The binder covered a patch of helix and loop on a TPM domain-containing protein from Vitreoscilla, a surface mixing aromatic side chains with acidic and basic ones. The binder was a nanobody, numbered here sequentially along its chain, as is the target. All structures and binding outcomes were computed, not measured.

Target sequence: MHTTNRFQRLWRHATASHKKWQQQFPKSLLTRIETLIAASEPKHLGQIRVVIENNMPLSDVWANVSPRERAWQCFGELGVWDTEYNTGVLLYIGWSDRALEIVADRGIARQVDEQVWQKICQQLSQAFVAQQFETGTETALQQLTDVLQAHIPRDGSHIADNELSDEVVVR

Starting nanobody: DVQLVESGGGVVQPGGSLRLSCVASGYTSRIIAMGWYRQAPGKEREKVAHIASSGTTRYADSAKGRFTISRDESKNTVYLQMNSLRPEDTAAYYCRAFVMEDLDDYWGQGTLVTVSS

The two are predicted to dock like this:
Amino acid sequence: MHTTNRFQRLWRHATASHKKWQQQFPKSLLTRIETLIAASEPKHLGQIRVVIENNMPLSDVWANVSPRERAWQCFGELGVWDTEYNTGVLLYIGWSDRALEIVADRGIARQVDEQVWQKICQQLSQAFVAQQFETGTETALQQLTDVLQAHIPRDGSHIADNELSDEVVVR
Amino acid sequence: DVQLVESGGGVVQPGGSLRLSCVASGYTSRIIAMGWYRQAPGKEREKVAHIASSGTTRYADSAKGRFTISRDESKNTVYLQMNSLRPEDTAAYYCRAFVMEDLDDYWGQGTLVTVSS
Repeated sequence: MHTTNRFQRLWRHATASHKKWQQQFPKSLLTRIETLIAASEPKHLGQIRVVIENNMPLSDVWANVSPRERAWQCFGELGVWDTEYNTGVLLYIGWSDRALEIVADRGIARQVDEQVWQKICQQLSQAFVAQQFETGTETALQQLTDVLQAHIPRDGSHIADNELSDEVVVR
Repeated sequence: DVQLVESGGGVVQPGGSLRLSCVASGYTSRIIAMGWYRQAPGKEREKVAHIASSGTTRYADSAKGRFTISRDESKNTVYLQMNSLRPEDTAAYYCRAFVMEDLDDYWGQGTLVTVSS
């Protein structure tokens, strides 16, 4: 049952299994994601953050905060908006809502249509249904890298430092 | 159009305190985060602190322990309480805001803080 009312969603978030979610996103996968982000950075001006969240705060669930709004909250909290060229991008994985969101700052949003992000999220969702969490996530990060490289490649006159942590945020 | 208006700057002796205010208006979408930056004469602009709509705060190392960022949600006002001020804190202080799904980068006009005996 997908979330159809506030109480059903609240129950899902309140009872989310920490053990099962950790089995799907083990430390080795988190480390691999961080490595892929670091390898992506030299190819473009973008700054990638990944948030993987078992459940959002119950007060936010009660307030009917959507997965996309939660992604924007994380974007703000982690300072993804605060880069020199406004080229931060966040991949949000909301486990309890079965939600995948990509939210991008202004320097990317001017050039990349929202449907591009939606296609990446759809492909990742299909991989998750097929229990391919590692390969699906790696593919999504490569696709994200390809988009950033195509639209905001490095300026030959400036090498941007890593402005954001590559660390995956696990909640 | 979104406008950010800073106030509270001034001249203060070393060890003193100032409280900066930034009032946001004209936004049509949610403000995701607001922050304070500063630029001293002859130096590049640097981050001081930011506060997200959730209330989460982050500080630059130079500000930790001395500065506190806070928000009054009812007035969309962000404050920077600056304590134990030092001469190296002398700078123009700027407010910055990120508005959800807005392509513009919003900055205030700046307020001057001078720390001298």

Each candidate was compared with the parent sequence, the best design up to that point. Changes always refer to the nanobody.

The first candidate made two CDR2 changes, T56K and R58Y. T56 had grazed target E77, while R58 had lain against target L78 and hydrogen-bonded to the backbone of both residues. The candidate matched the parent sequence in silico and was not kept. K56 reached E77 but approached the like charge of target R171, and Y58 made no lasting contact, so gains and losses may have cancelled.

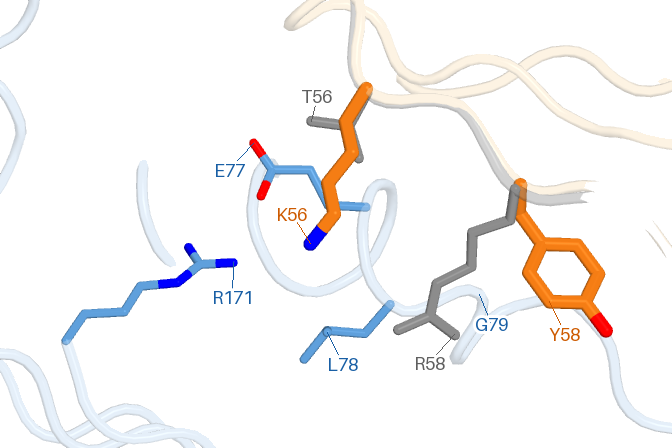
T56K and R58Y near target E77, L78 and R171, with old side chains gray, new ones orange and target residues blue. In every panel, a dashed line is a polar contact in that particular model; some don't hold up in repeat predictions, and the text doesn't count them.

R96Y, M100W, D102W and L103D came together in CDR3. R96 had engaged target W81, D82 and N86, M100 had touched target W72, D102 had grazed target R106, and L103 had made a backbone hydrogen bond to target R110. This set underperformed badly in silico. No reliable binding arrangement emerged, and losing the salt bridge to D82 was only one possible cause.

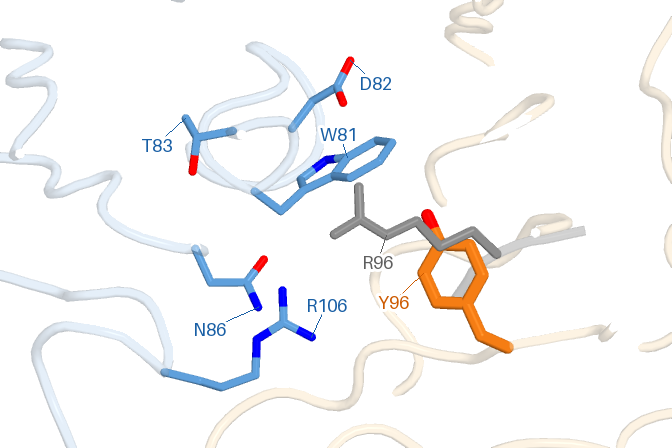
R96Y with target W81, D82 and N86.

M100K alone replaced the methionine resting on target W72. It outperformed by a wide margin in silico and became the parent sequence. Lysine kept that contact, while binder I32 gained target G76 and binder H50 bonded to the backbone of target E77. Lysine's carbon chain can lie along an indole ring, and its charge may have suited nearby target E69, although no salt bridge appeared.

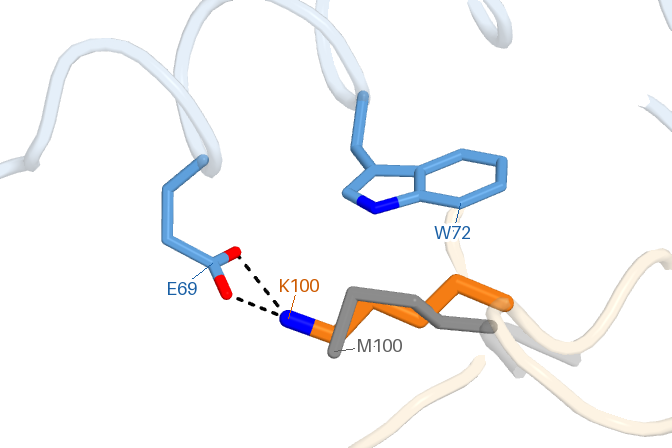
M100K with target E69 and W72.

D104E lengthened a CDR3 residue that had made a backbone hydrogen bond to target R106. In silico, it underperformed. E104 merely brushed target R106 and R110, suggesting that, in this version of the loop, it gave up a bond without finding a replacement.

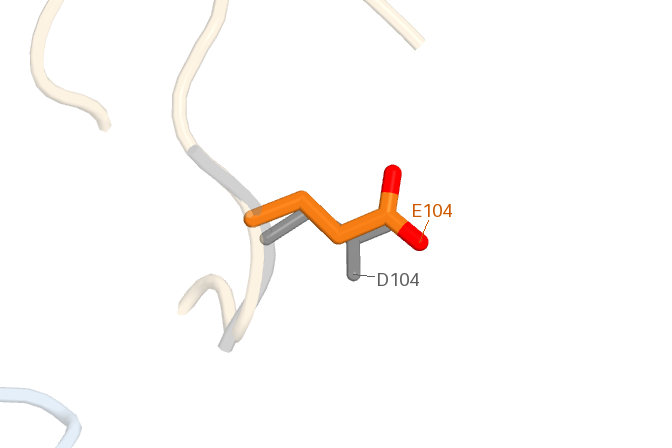
D104E, with no target residue close enough to draw.

M34I altered a CDR1 residue without steady target contact, and T56V a CDR2 residue lying against target E77. The pair outperformed in silico and became the parent sequence. I34 stayed off the target and V56 still touched E77, so the contacts did not explain the gain.

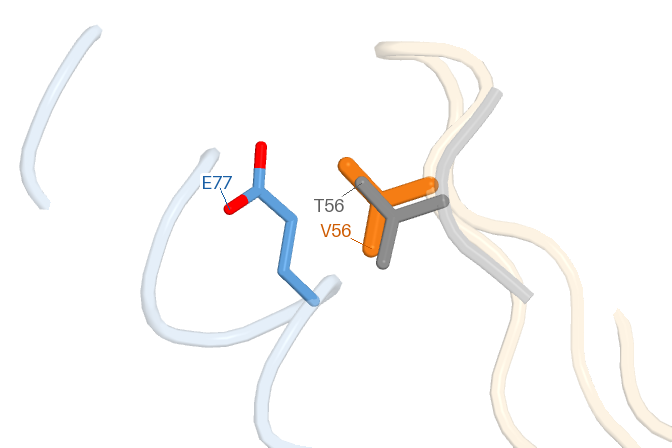
T56V with target E77.

The next candidate combined H50Q, A52H, F98Y and L103Y. In CDR2, H50 had touched target W81 and bonded to the backbone of target G76 and E77, with A52 against E77. In CDR3, F98 had sat among target W72, F75, W81 and R106, and L103 against target R106 and R110. The candidate underperformed severely in silico. It could not be docked with confidence, perhaps because several larger side chains crowded the interface.

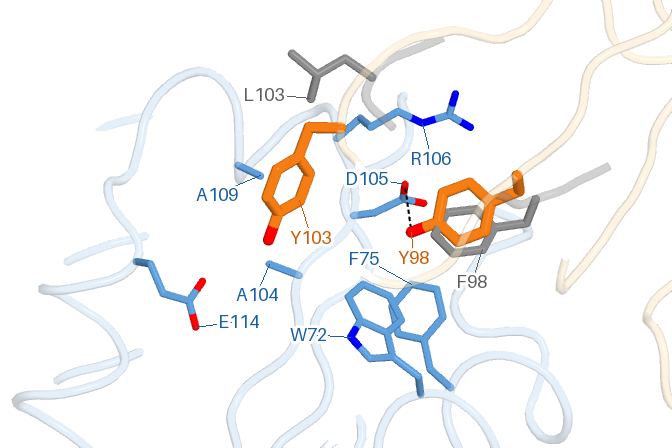
F98Y and L103Y with target W72, F75 and R106.

S54R and D105N replaced a CDR2 hydrogen-bond partner of target E77 and a CDR3 salt-bridge partner of target R106. Together they underperformed heavily in silico. R54 paired with target D60 instead, and neutral N105 kept only a hydrogen bond to R106. Either loss could have mattered.

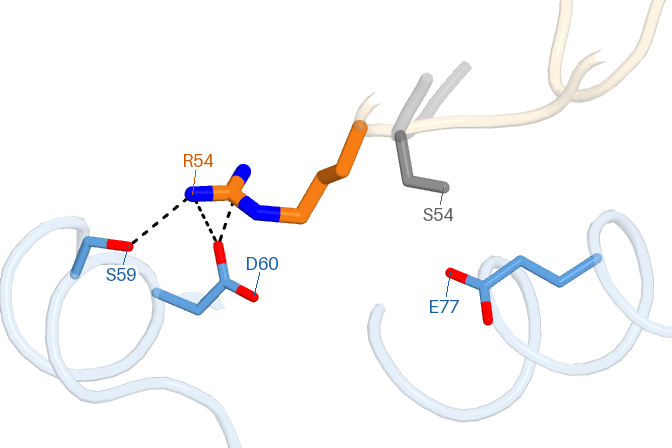
S54R with target D60 and E77.

D102T changed an aspartate that had only grazed target R106, and it underperformed in silico. T102 held no contact, binder L103 lost target R110, and binder R96 lost its bond to target N86. The aspartate may have helped position CDR3 beside the target's arginines.

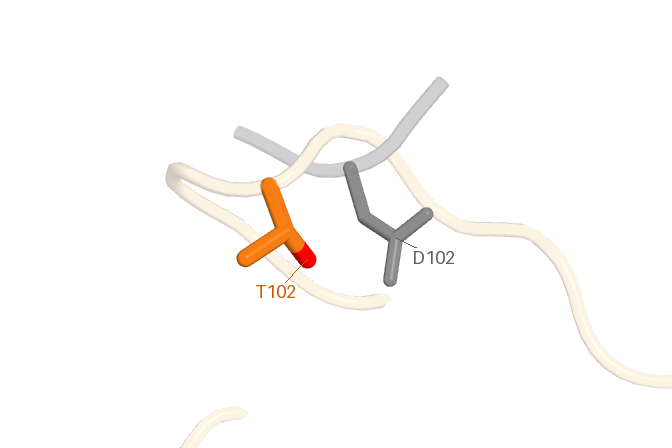
D102T, with no target residue close enough to draw.

D105A trimmed the binder's salt-bridge partner for target R106. This single change underperformed greatly in silico. Alanine made no steady contact, and CDR1 lost some contact with target W72 and G76. Binder D104 took over the bridge to R106, but apparently could not substitute for an acid at position 105.

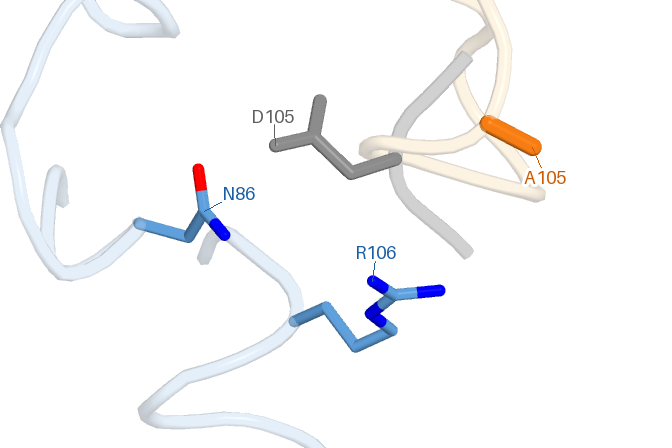
D105A with target N86 and R106.

A52S, V56T, K100M and D102E followed. A52 and V56 had flanked target E77, K100 had rested on target W72, and D102 had skimmed target R106. In silico, the combination underperformed by a long way. S52 and T56 still met E77, T56 with a hydrogen bond, M100 touched target E69 and W72, and E102 remained peripheral, but binder H50 lost its bonds to the target backbone. Undoing the earlier lysine gain probably contributed.

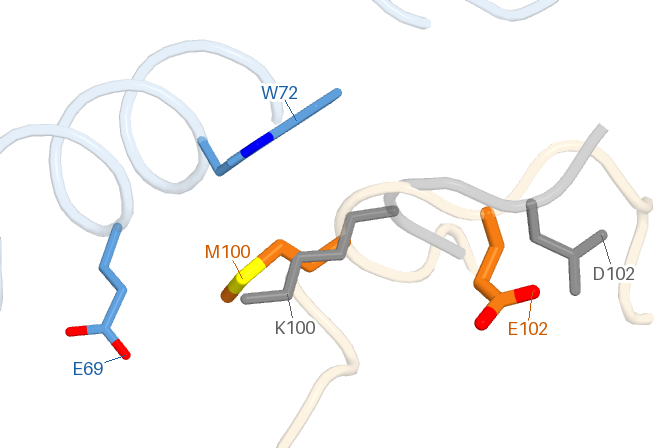
K100M and D102E with target E69 and W72.

A33L enlarged a CDR1 residue touching target G76 and W81, while K100R changed the lysine on target W72. The pair underperformed sharply in silico. Both new residues kept those partners, yet binder Y37 lost target D82 and binder I32 lost G76. Leucine may have wedged the surfaces apart, though arginine could also have been responsible.

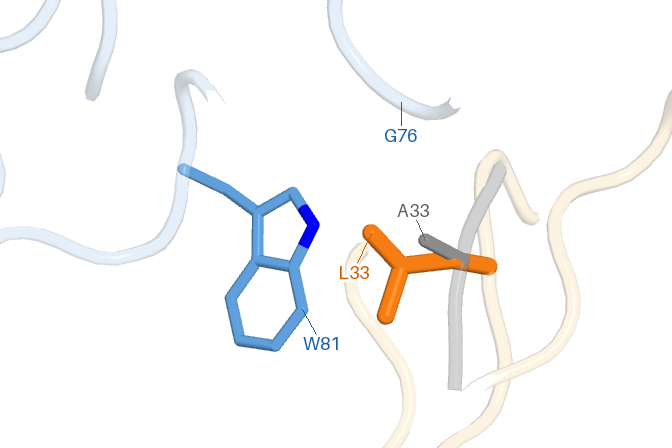
A33L with target G76 and W81.

D102F and D104N removed two acids near target R106, which D102 had grazed and D104 had bonded through the backbone. The candidate underperformed in silico. F102 found no partner, N104 only brushed R106, and binder E101 lost a salt bridge to target R68. A less acidic loop plausibly suited these arginines less well.

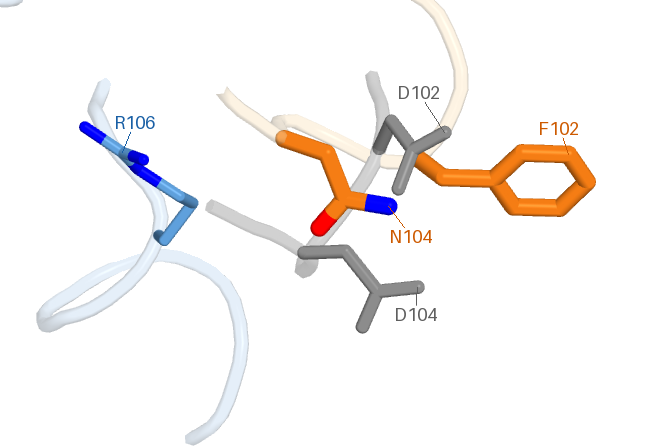
D104N and D102F with target R106.

A33N and R96H replaced the alanine against target G76 and W81 and the arginine bonded to target D82 and N86. They underperformed by a large margin in silico. N33 added hydrogen bonds to G76 and W81, but H96 held no contact and binder H50 lost its bonds to the target backbone. Histidine, shorter and mostly neutral, probably could not replace the salt bridge.

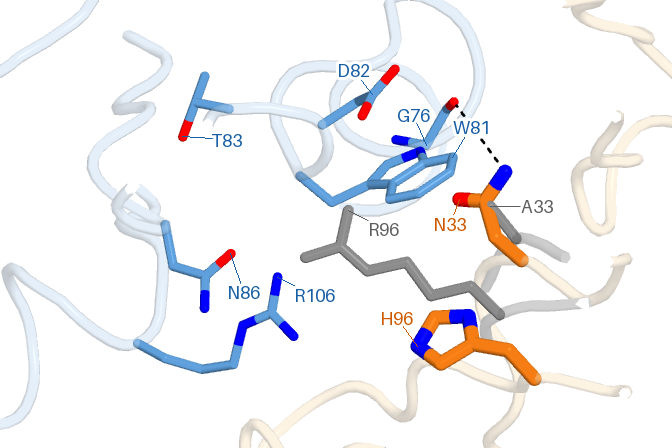
A33N and R96H with target G76, W81, D82 and N86.

R58L, E101R, D102L and L103M came next. R58 had bonded to the backbone of target E77, E101 had met target R68 and W72, D102 had grazed target R106, and L103 had contacted target R106 and R110. This candidate underperformed in silico. L58 made only glancing contact, R101 and L102 made no steady contact, and M103 lay against target D105 and R106. Lost negative charge was again a possible cause.

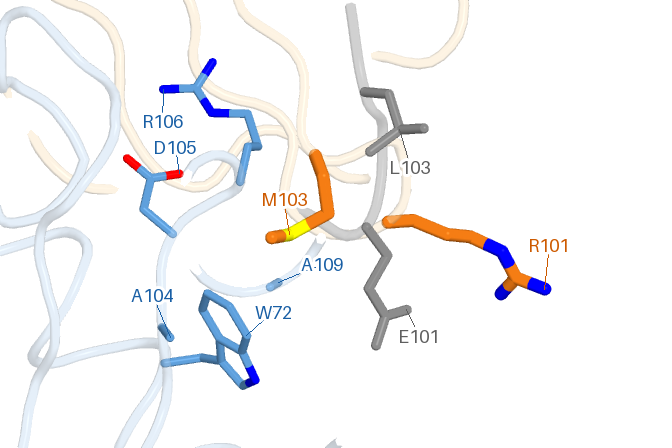
L103M and E101R with target W72, D105 and R106, the old binder laid onto the new pose.

S54T, F98Y, V99D and D104E were tried together. S54 had bonded to target E77, F98 had sat among the target's aromatic rings, V99 had lacked steady contact, and D104 had made its backbone bond to target R106. The combination outperformed in silico and became the parent sequence. T54 kept E77 and added target Q73, Y98 retained target F75 and W81 while hydrogen-bonding to target D105, and E104 formed a salt bridge with target R110. D99 stayed off the target. No single change could be credited, and since D104E alone had lost ground, its value seemingly depended on its companions.

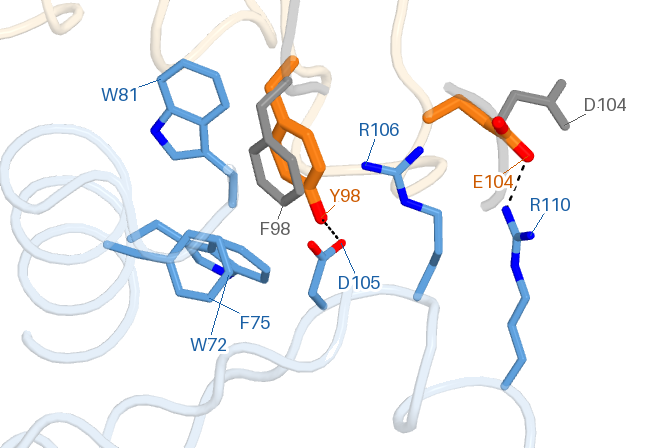
F98Y and D104E with target F75, W81, D105 and R110.

R58K shortened a residue that had touched target L78 and bonded to its backbone, close to the like charge of target R49. It ran level with the parent sequence in silico and was not kept. K58 only skimmed target E77 and L78, suggesting that the arginine's contacts added little overall.

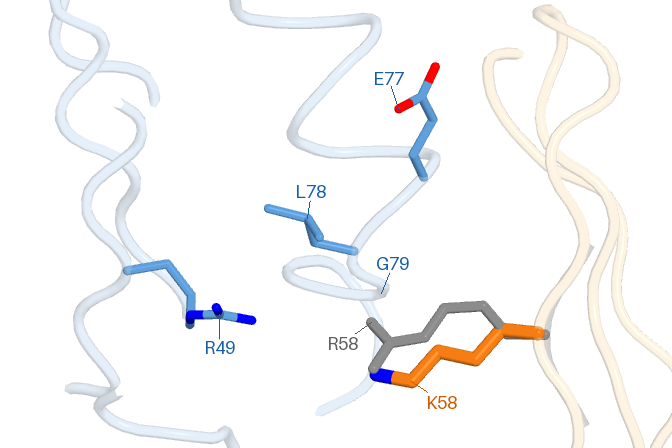
R58K with target R49, E77 and L78.

A52M enlarged the alanine against target E77. It underperformed drastically in silico. No dependable complex was predicted, most likely because methionine had too little room.

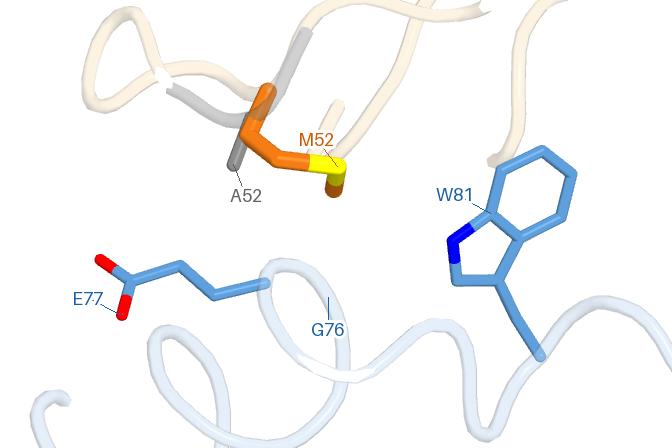
A52M with target G76, E77 and W81.

The best design carried M34I, S54T, T56V, F98Y, V99D, M100K and D104E. It far outperformed the starting nanobody in silico, with a confidently predicted interface.

Final nanobody: DVQLVESGGGVVQPGGSLRLSCVASGYTSRIIAIGWYRQAPGKEREKVAHIASTGVTRYADSAKGRFTISRDESKNTVYLQMNSLRPEDTAAYYCRAYDKEDLEDYWGQGTLVTVSS

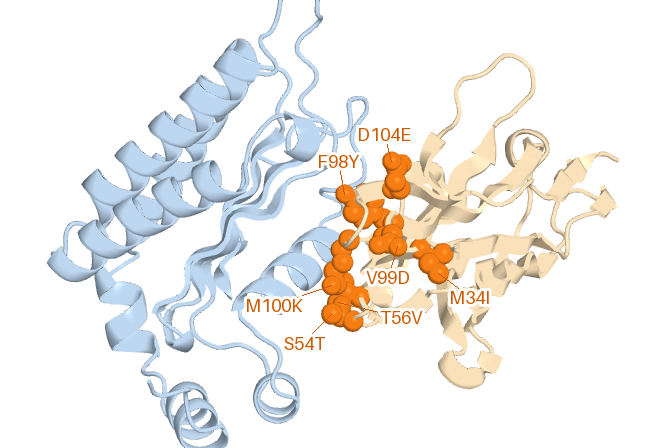
The final complex, with the target pale blue, the binder pale orange and side chains differing from the start as orange spheres.

The predictions favored a binder that fitted closely around the target's aromatic residues and matched the charges beside them. Target W72 was best served by lysine at binder position 100, and target F75 and W81 by an aromatic ring at 98. Alanines at binder positions 33 and 52 suited the close approach to target G76, W81 and E77, supported by binder H50 and a small hydroxyl side chain at 54. Target D82 was held by binder R96 and the framework residues Y37 and K47. Target R106 and R110 favored an acidic CDR3, with the clearest evidence for aspartate at binder positions 105 and 102. Binder position 58 appeared tolerant. The predictions argued against bulk at 52 and against stripping acids from CDR3, and, less certainly because other changes came along, against enlarging A33 or replacing R96.